# Design review: a minibinder against ribosome-binding factor A

The target was ribosome-binding factor A from Ignavibacteriota, a bacterial protein that helps the small ribosomal subunit mature. The site combined an exposed patch of β-strands with neighbouring helices and loops.

Target sequence, possibly one domain of the protein: MSVRQEKISSLIQETLSNIFLQKVLDPELGLVTITKTKVTPDLKIAKVYLSVYEKDKRSYVLEHIESIKGFIRSELAKKVNLRYTPELQFYIDDTMDYVEKMNEIFNNLKDDSNKENEAN

Starting binder, a helical protein of 92 residues: HGPATPEEDARALLLIFALQERFFNFLAAKRRIRRQLRANRGDRALRRALRREARRLKRRLLRAIRRYRREGARAEQFQRRFRAMEQVVEQN

This is the structural model for those sequences.
């Protein structure tokens, strides 16, 4: 990714995070945050990855965000000084799923280690 | 420094989620205080106490954001998120 792409991705991610905090998120939507934003090389699309704390709400959150995508893009356009505002595509970030899987594996290993009982 | 691990990313996400919940509570409390201020325009002592409470809630939340920023993951993407939240709170 070029330096220009990285700077634009960072600008968009920071701006969208503020828009979410101020104008999108509420208690009914649950705990949602943007974890990564990548603009395409032609700068026409911004891929926005969302972490949703409650897994059962992932579809609901994504559907809601998509339903107000035009509002979100309009707010983004007001705050960034770009010649054109990229189209937004939203995806789910599964980082929490990976950590939960690793915690289960490590807990099983800890149980075996606790049977040995030796500490440092 | 080194590259962020999935565990560090997950920890940072949990801290951000915890702060988001506190932020929602902060906004709700501010809304209640604003309603009381509008309802009690002539009561100087009550208004001073309400403004003091609003400042106290803001300071507590800012302290939590700054603490979590120092204790959280060092990845720049998460540091930007903590800074953004801090800026929003300071403007309120």
């Amino acid at each position: 990714m070029s330096v220009r792409q990285e700077k634009i991705s960072s600008l968009i991610q920071e701006t969208l995070s503020n828009i979410f905090l101020q104008k999108v998120l509420d208690p009914e939507l649950g705990l949602v945050t943007i974890t990564k934003t990548k603009v395409t090389p032609d700068l026409k699309i911004a891929k926005v990855y969302l972490s949703v704390y409650e897994k059962d709400k992932r579809s609901y959150v994504l559907e809601h965000i998509e339903s107000i995508k035009g509002f979100i893009r309009s707010e983004l356009a007001k705050k960034v000084n770009l010649r054109y505002t990229p189209e937004l595509q939203f995806y789910i970030d599964d980082t929490m799923d990976y950590v939960e899987k690793m915690n289960e594996i490590f807990n099983n290993l800890k149980d075996d280690s606790n049977k040995e009982n030796e500490a440092n | 420094h080194g590259p962020a691990t999935p565990e560090e990313d997950a920890r940072a996400l949990l801290l951000i989620f915890a702060l988001q919940e506190r932020f929602f509570n902060f906004l709700a409390a501010k809304r209640r205080i604003r309603r009381q201020l509008r309802a009690n325009r002539g009561d100087r002592a009550l208004r001073r106490a309400l403004r003091r409470e609003a400042r106290r809630l803001k300071r507590r939340l800012l302290r939590a954001i700054r603490r979590y920023r120092r204790e959280g993951a060092r990845a720049e993407q998460f540091q930007r998120r903590f800074r953004a939240m801090e800026q929003v709170v300071e403007q309120n």

The binder initially met the target through helices 1 and 3. Each candidate was made from, and compared with, the best design so far, called the parent sequence. All structures and binding outcomes here were computed, and none was measured.

## 1. Arg81Asn

Arg81, in binder helix 3, hydrogen-bonded to target Thr33 and the Ile34 backbone and lay against Ile34 and Thr35. Upon Arg81Asn, the complex was predicted to form much more readily.

Asn81 kept those hydrogen bonds and added one to target Gln13, while binder Phe78 reached target Thr35. A compact amide probably suited this polar strand edge better than a long, charged chain. The mutation was carried forward.

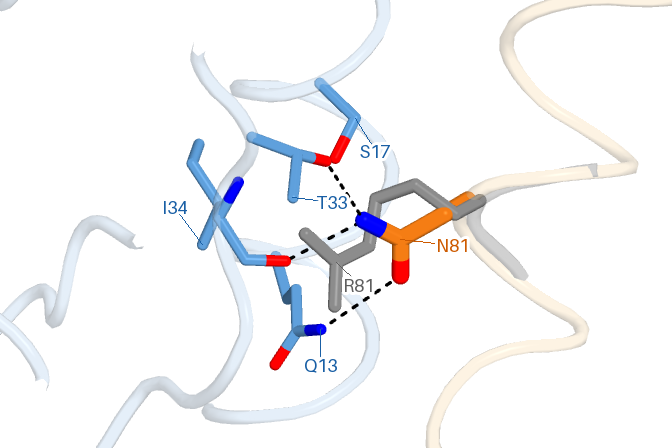
Arg81Asn, with the old side chain in gray overlaid on the new pose, the new one in orange, and target Gln13, Ser17, Thr33 and Ile34 in blue. In every panel, a dashed line is a polar contact in that particular model; the text counts only contacts that most of the models share.

## 2. Phe17His

Phe17, in binder helix 1, sat against target Leu31, Val32, Thr33, Ser51 and Tyr53. In the prediction, Phe17His rendered the binder far less potent at binding the target.

His17 hydrogen-bonded to target Ser51 but left Thr33, and binder Asn81 lost its bonds to target Gln13 and Thr33. The smaller, polar ring was probably a poor match for this largely nonpolar patch.

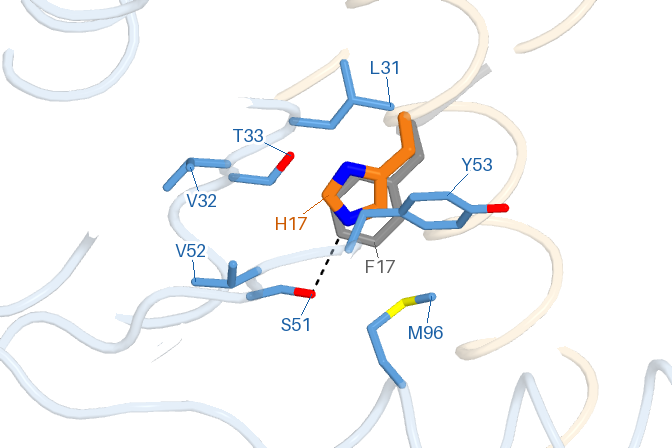
Phe17His among target Leu31, Val32, Thr33, Ser51 and Tyr53.

## 3. Leu13Gln + Leu14Trp + Val88Gln

In binder helix 1, Leu13 touched target Ser51 and Met96, and Leu14 touched target Tyr53 and Met102. Val88, in helix 3, met target Asn18, Leu21 and Gln22. With all three mutations applied, computed binding went down sharply.

Gln13 hydrogen-bonded to target Ser51, Gln88 did so to target Asn18, and Trp14 exchanged target Met102 for Met96. The new bonds may not have repaid the loss of aliphatic packing, but no single mutation could be blamed.

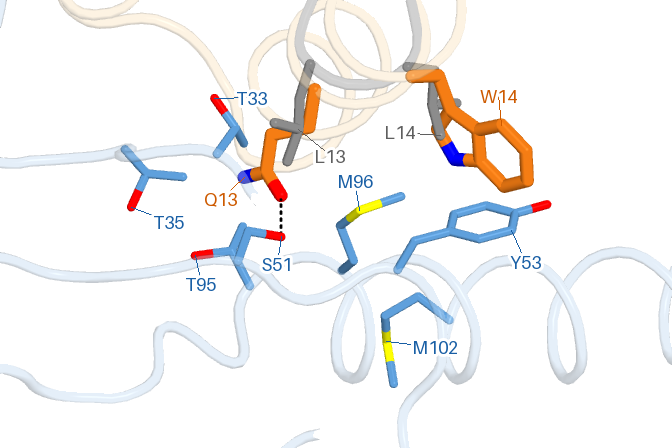
Leu13Gln + Leu14Trp near target Thr35, Ser51, Tyr53, Met96 and Met102.

## 4. Phe78His

Phe78, in binder helix 3, rested on target Thr35. The predicted effect of Phe78His was that binding got weaker.

His78 held no lasting contact with the target, although binder Gln77 and Asn81 found new hydrogen bonds. The phenyl ring may have been better at covering the threonine's methyl group.

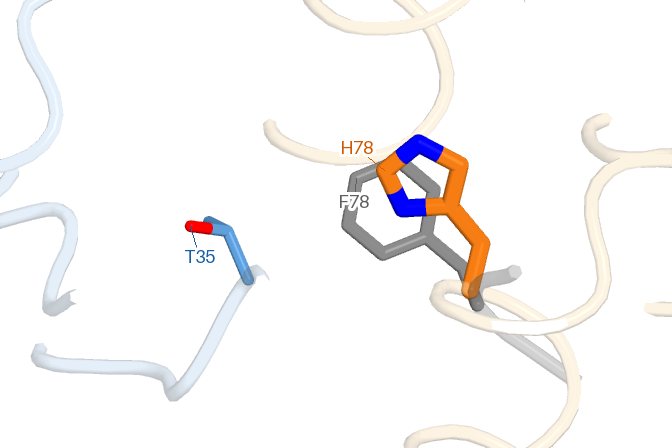
Phe78His beside target Thr35.

## 5. Ala84Val

Ala84, in binder helix 3, touched Ser17 and Asn18 on a target helix. Upon Ala84Val, the modelled complex formed more readily.

Val84 kept both neighbours and also reached target Glu14. Nearby, binder Arg80 replaced Asn81 in hydrogen-bonding to target Gln13. The branched side chain probably filled space between the helices. This candidate became the parent sequence.

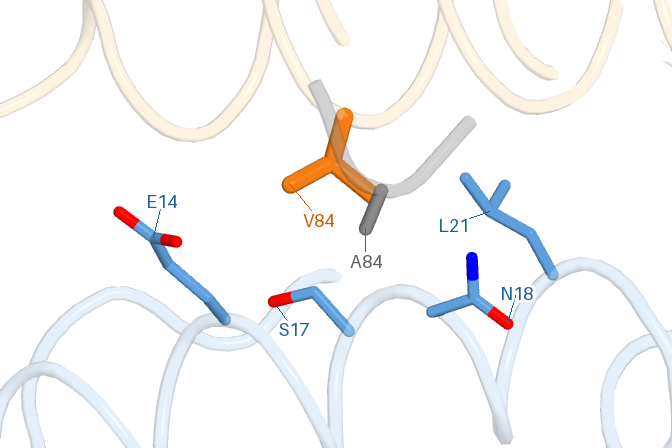
Ala84Val with target Glu14, Ser17, Asn18 and Leu21.

## 6. Leu14Ile

In the new parent sequence, binder Leu14 touched target Tyr53. Leu14Ile rendered the binder neither more nor less potent in predicted binding.

Ile14 additionally met target Met96, Met102, Ile105 and Phe106. The wider contact brought no clear gain, perhaps because the two isomers offer similar nonpolar surface. Leucine was retained.

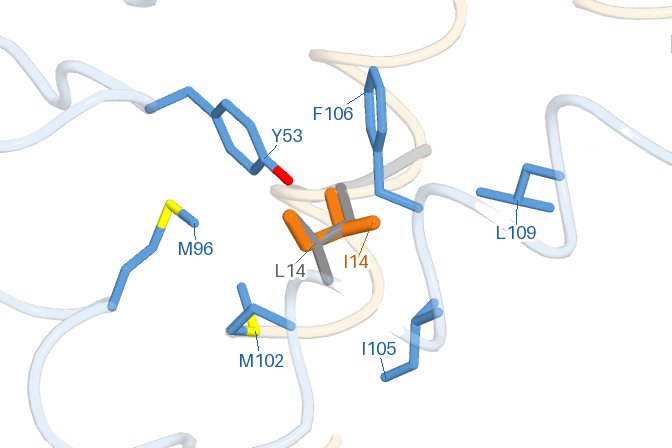
Leu14Ile near target Tyr53, Met96, Met102, Ile105 and Phe106.

## 7. Phe17His

This mutation was repeated with Val84 now in the binder, where Phe17 still lay on target Leu31, Val32, Thr33, Ser51 and Tyr53. When it was applied, predicted binding went down.

His17 hydrogen-bonded to both Thr33 and Ser51 of the target. Even with these partners, burying a polar ring apparently paid less than burying phenylalanine.

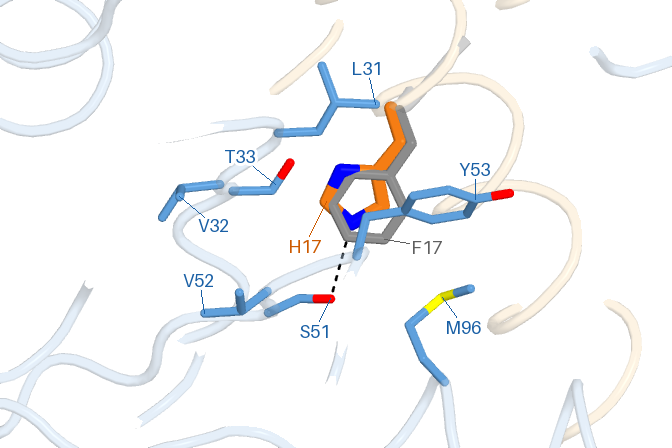
Phe17His with target Leu31, Thr33, Ser51, Tyr53 and Met96.

## 8. Leu15His + Arg22Glu + Gln77Asn

Leu15 and Arg22, in binder helix 1, had no persistent target contacts, and Gln77, in helix 3, only grazed target Thr35. The expected effect of the three mutations was that binding got neither stronger nor weaker.

None of the replacements engaged the target steadily, which suggested that these positions were peripheral in this parent sequence. The mutations were not kept.

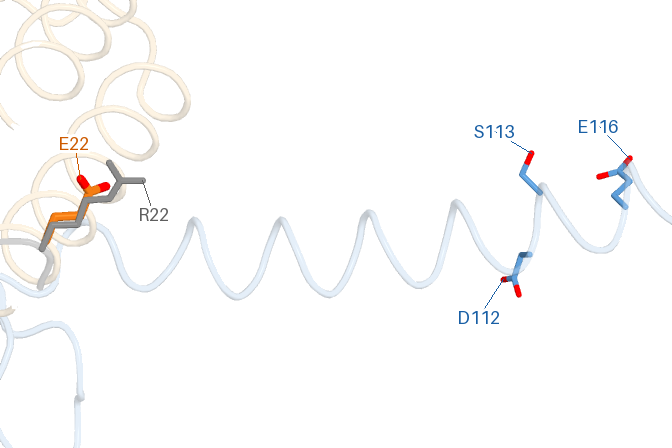
Arg22Glu with target Asp112, Ser113 and Glu116.

## 9. Arg22Tyr

Binder Arg22, still without a stable partner on the target, was next changed alone. Upon Arg22Tyr, the complex was predicted to form less readily.

Tyr22 found no stable partner either, so the contacts did not explain the result.

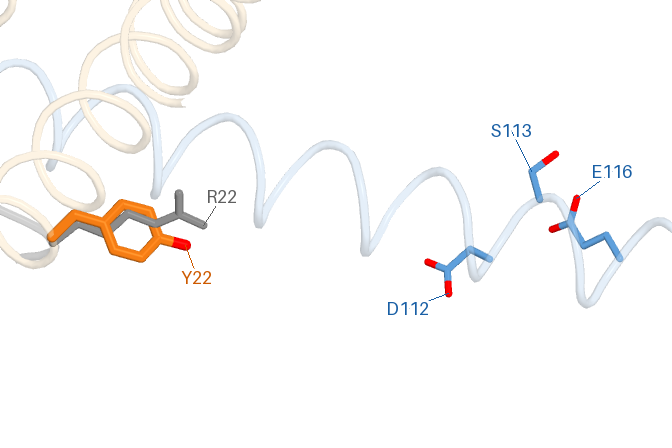
Arg22Tyr with target Asp112, Ser113 and Glu116.

## 10. Phe24Asp

Phe24, in binder helix 1, lay against a target loop at Leu25, Asp26, Pro27 and Leu31. Phe24Asp rendered the modelled binder less potent at binding the target.

Asp24 lost hold of the loop. A short carboxylate offers little surface to leucine or proline, and it may also have been repelled by target Asp26.

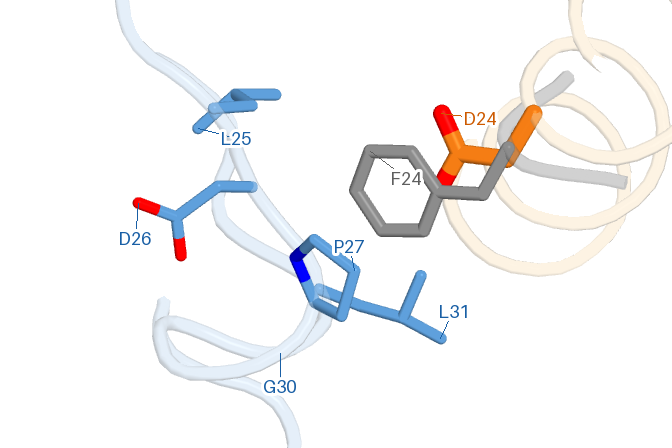
Phe24Asp beside target Leu25, Asp26, Pro27 and Leu31.

## 11. Phe24Trp

The same loop-facing Phe24 was exchanged for a larger aromatic residue. With Phe24Trp applied, computed binding went down.

Trp24 kept target Asp26, Pro27 and Leu31 and reached Gly30, but lost Leu25. The indole was possibly too bulky to sit where the phenyl ring had.

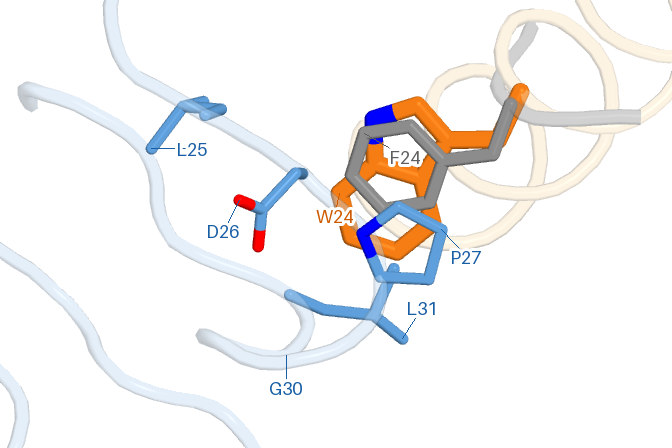
Phe24Trp beside target Leu25, Asp26, Pro27, Gly30 and Leu31.

## 12. Asp9Asn + Ala18Val + Arg80Phe

In binder helix 1, Asp9 touched target Met96 and Ala18 had no steady partner. Arg80, in helix 3, hydrogen-bonded to target Ser10 and Gln13 and formed a salt bridge with Glu14. The predicted effect of the combination was that binding got stronger.

Asn9 stayed on target Met96, and Val18 reached target Phe106, Leu109 and Lys110. Phe80 gave up the polar bonds to lie against target Gln13, Ser17, Ile34 and Thr35. Binder Ala10, Arg11 and Leu14 also gained contacts with the target's C-terminal helix. Greater nonpolar burial was a plausible cause, although no mutation was tested alone. All three were carried forward.

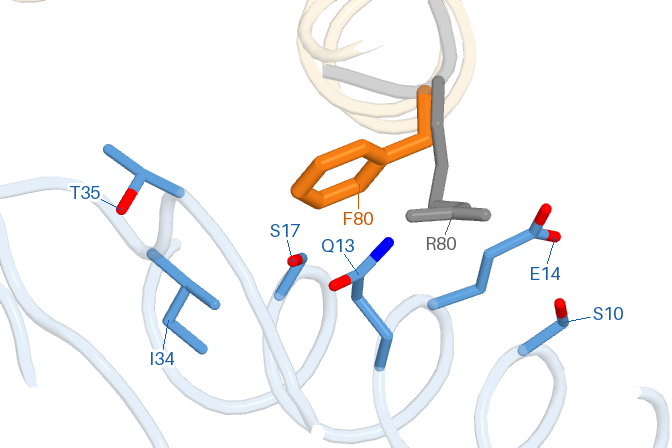
Arg80Phe among target Ser10, Gln13, Glu14, Ser17, Ile34 and Thr35.

## 13. Phe17Val

Binder Phe17 now touched target Phe106 as well as its earlier patch. Upon Phe17Val, the modelled complex formed less readily.

Val17 held only target Leu31 and Phe106, losing Val32, Thr33, Ser51 and Tyr53. Nonpolar character alone seemed insufficient without the reach of the ring.

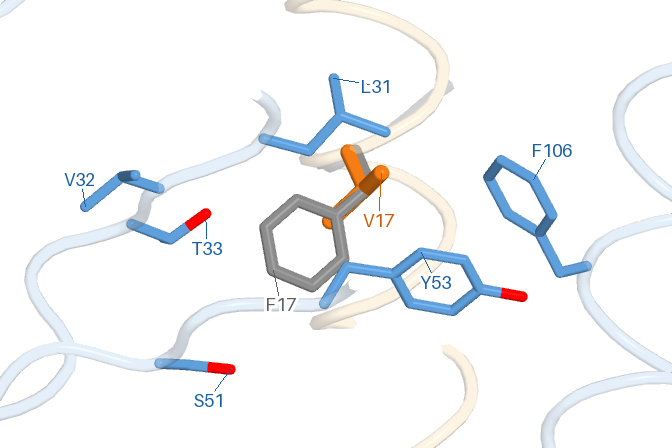
Phe17Val among target Leu31, Val32, Thr33, Ser51, Tyr53 and Phe106.

## 14. Phe17Asn + Phe23Ala + Phe24Asn

Along binder helix 1, Phe17 covered the strand patch, Phe23 touched target Leu21, and Phe24 met target Leu25, Asp26 and Pro27. Together, the mutations rendered the binder far less potent in predicted binding.

Asn17 touched target Leu31 and Tyr53 and hydrogen-bonded to Thr33. Ala23 lost contact, and Asn24 only brushed target Leu25. Removing so much aromatic surface probably hollowed out the interface, though each mutation's share was unresolved.

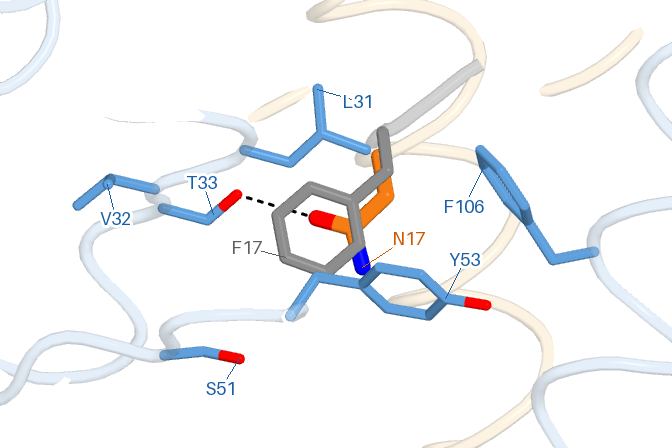
Phe17Asn with target Leu31, Thr33, Ser51, Tyr53 and Phe106.

## 15. Phe24Tyr

Binder Phe24 rested on target Leu25, Asp26 and Pro27. When Phe24Tyr was applied, predicted binding stayed flat.

Tyr24 preserved that packing and hydrogen-bonded to the backbone of target Asp26 and Gly30. These bonds may only have repaid the cost of taking the hydroxyl out of water. The parent sequence was retained.

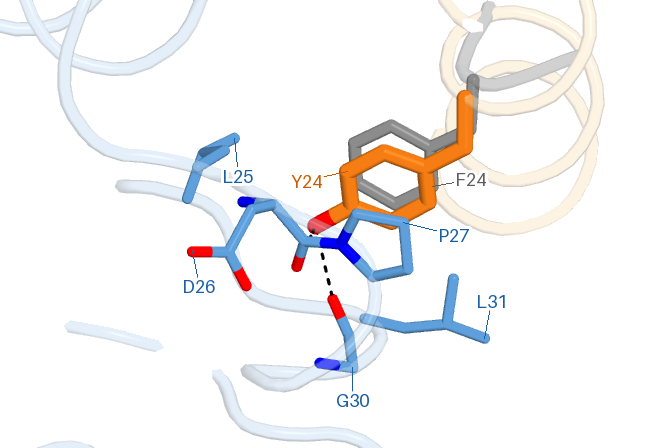
Phe24Tyr beside target Leu25, Asp26, Pro27 and Gly30.

## 16. Gln20Asn + Arg60Ala + Phe80Ile

Gln20, in binder helix 1, touched target Leu31 and hydrogen-bonded to the Val32 backbone. Arg60, in helix 2, bonded to the backbone of target Asn120, and Phe80 covered target Gln13, Ser17, Ile34 and Thr35. The computed effect of the mutations was that binding got neither stronger nor weaker.

Asn20 kept the backbone bond, Ala60 merely grazed target Asn117, and Ile80 met target Gln13 and Glu14. An amide at position 20 and a nonpolar group at 80 may have sufficed. The candidate was not adopted.

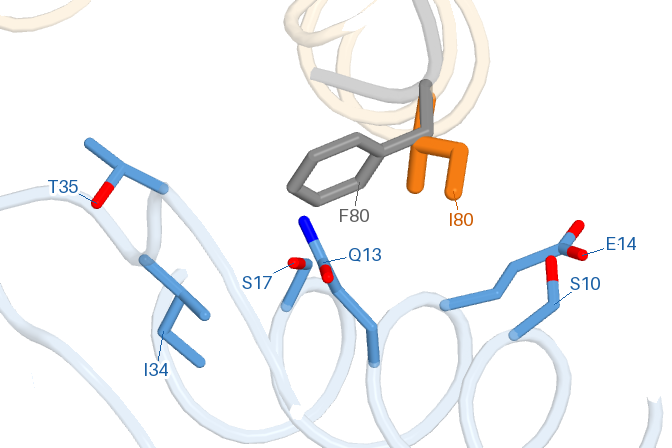
Phe80Ile with target Gln13, Glu14, Ser17, Ile34 and Thr35.

## 17. Val18Gln + Phe24Val + Phe80His

Binder Val18 touched target Phe106, Leu109 and Lys110, Phe24 lay on the target loop, and Phe80 spanned target Gln13, Ser17, Ile34 and Thr35. Upon these mutations, the complex was predicted to form much less readily.

Gln18 and Val24 made no lasting contacts, His80 met target Gln13 and Glu14, and the binder shifted position. Its Ala10, Arg11 and Leu14 lost contacts with the target's C-terminal helix. Weakening several nonpolar anchors at once was the likely cause, but their effects could not be separated.

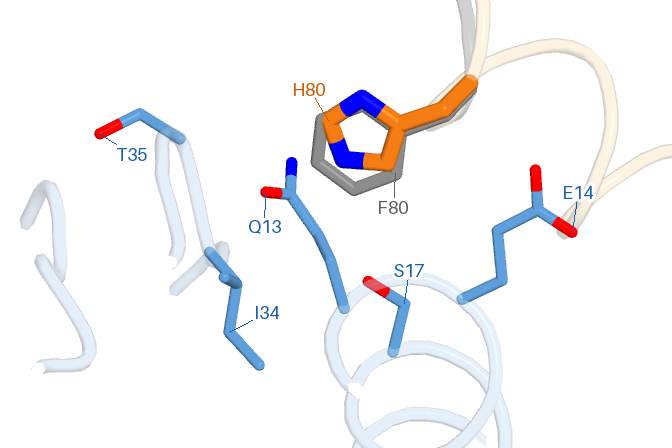
Phe80His with target Gln13, Glu14, Ser17, Ile34 and Thr35.

## The best design

Candidate 12 ranked highest, carrying Asp9Asn + Ala18Val + Arg80Phe + Asn81 in place of Arg81 + Ala84Val. It was predicted to bind far better than the starting binder, and its interface was modelled with confidence.

Final sequence: HGPATPEENARALLLIFVLQERFFNFLAAKRRIRRQLRANRGDRALRRALRREARRLKRRLLRAIRRYRREGARAEQFQFNFRVMEQVVEQN

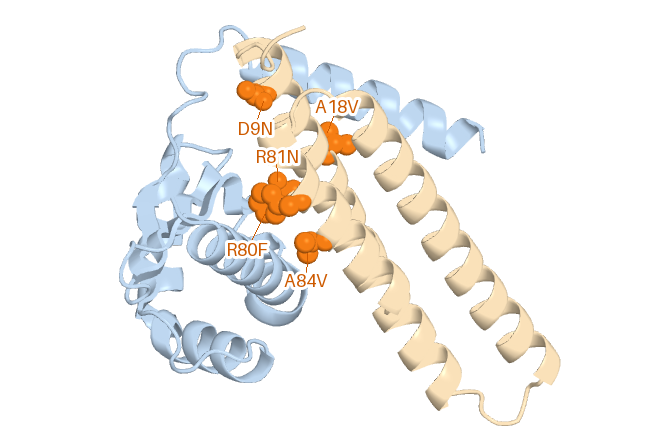
The whole final complex, with the target in pale blue, the binder in pale orange and side chains that differ from the start as orange spheres.

## What this target wants from a binder

On binder helix 1, the predictions favored phenylalanine at position 17, over the target patch around Leu31, Thr33 and Tyr53. Position 24 suited phenylalanine or tyrosine against the target's Leu25 loop. Aliphatic residues at 13, 14 and 18, Phe23, and an amide at 20 facing the backbone of target Val32 completed this face, although their support came mostly from combined mutations.

On helix 3, the predictions favored asparagine at 81 for the target's strand edge, valine at 84 against the adjacent target helix, and phenylalanine at 78 over target Thr35. Nonpolar residues at 80 and 88 were consistent with the better candidates but were never tested alone.

The predictions argued against histidine or valine at binder position 17, aspartate or tryptophan at 24, histidine at 78 and, for unclear reasons, tyrosine at 22. Trading well-fitted nonpolar packing for extra hydrogen bonds repeatedly lowered predicted binding, and added contacts alone did not reliably raise it.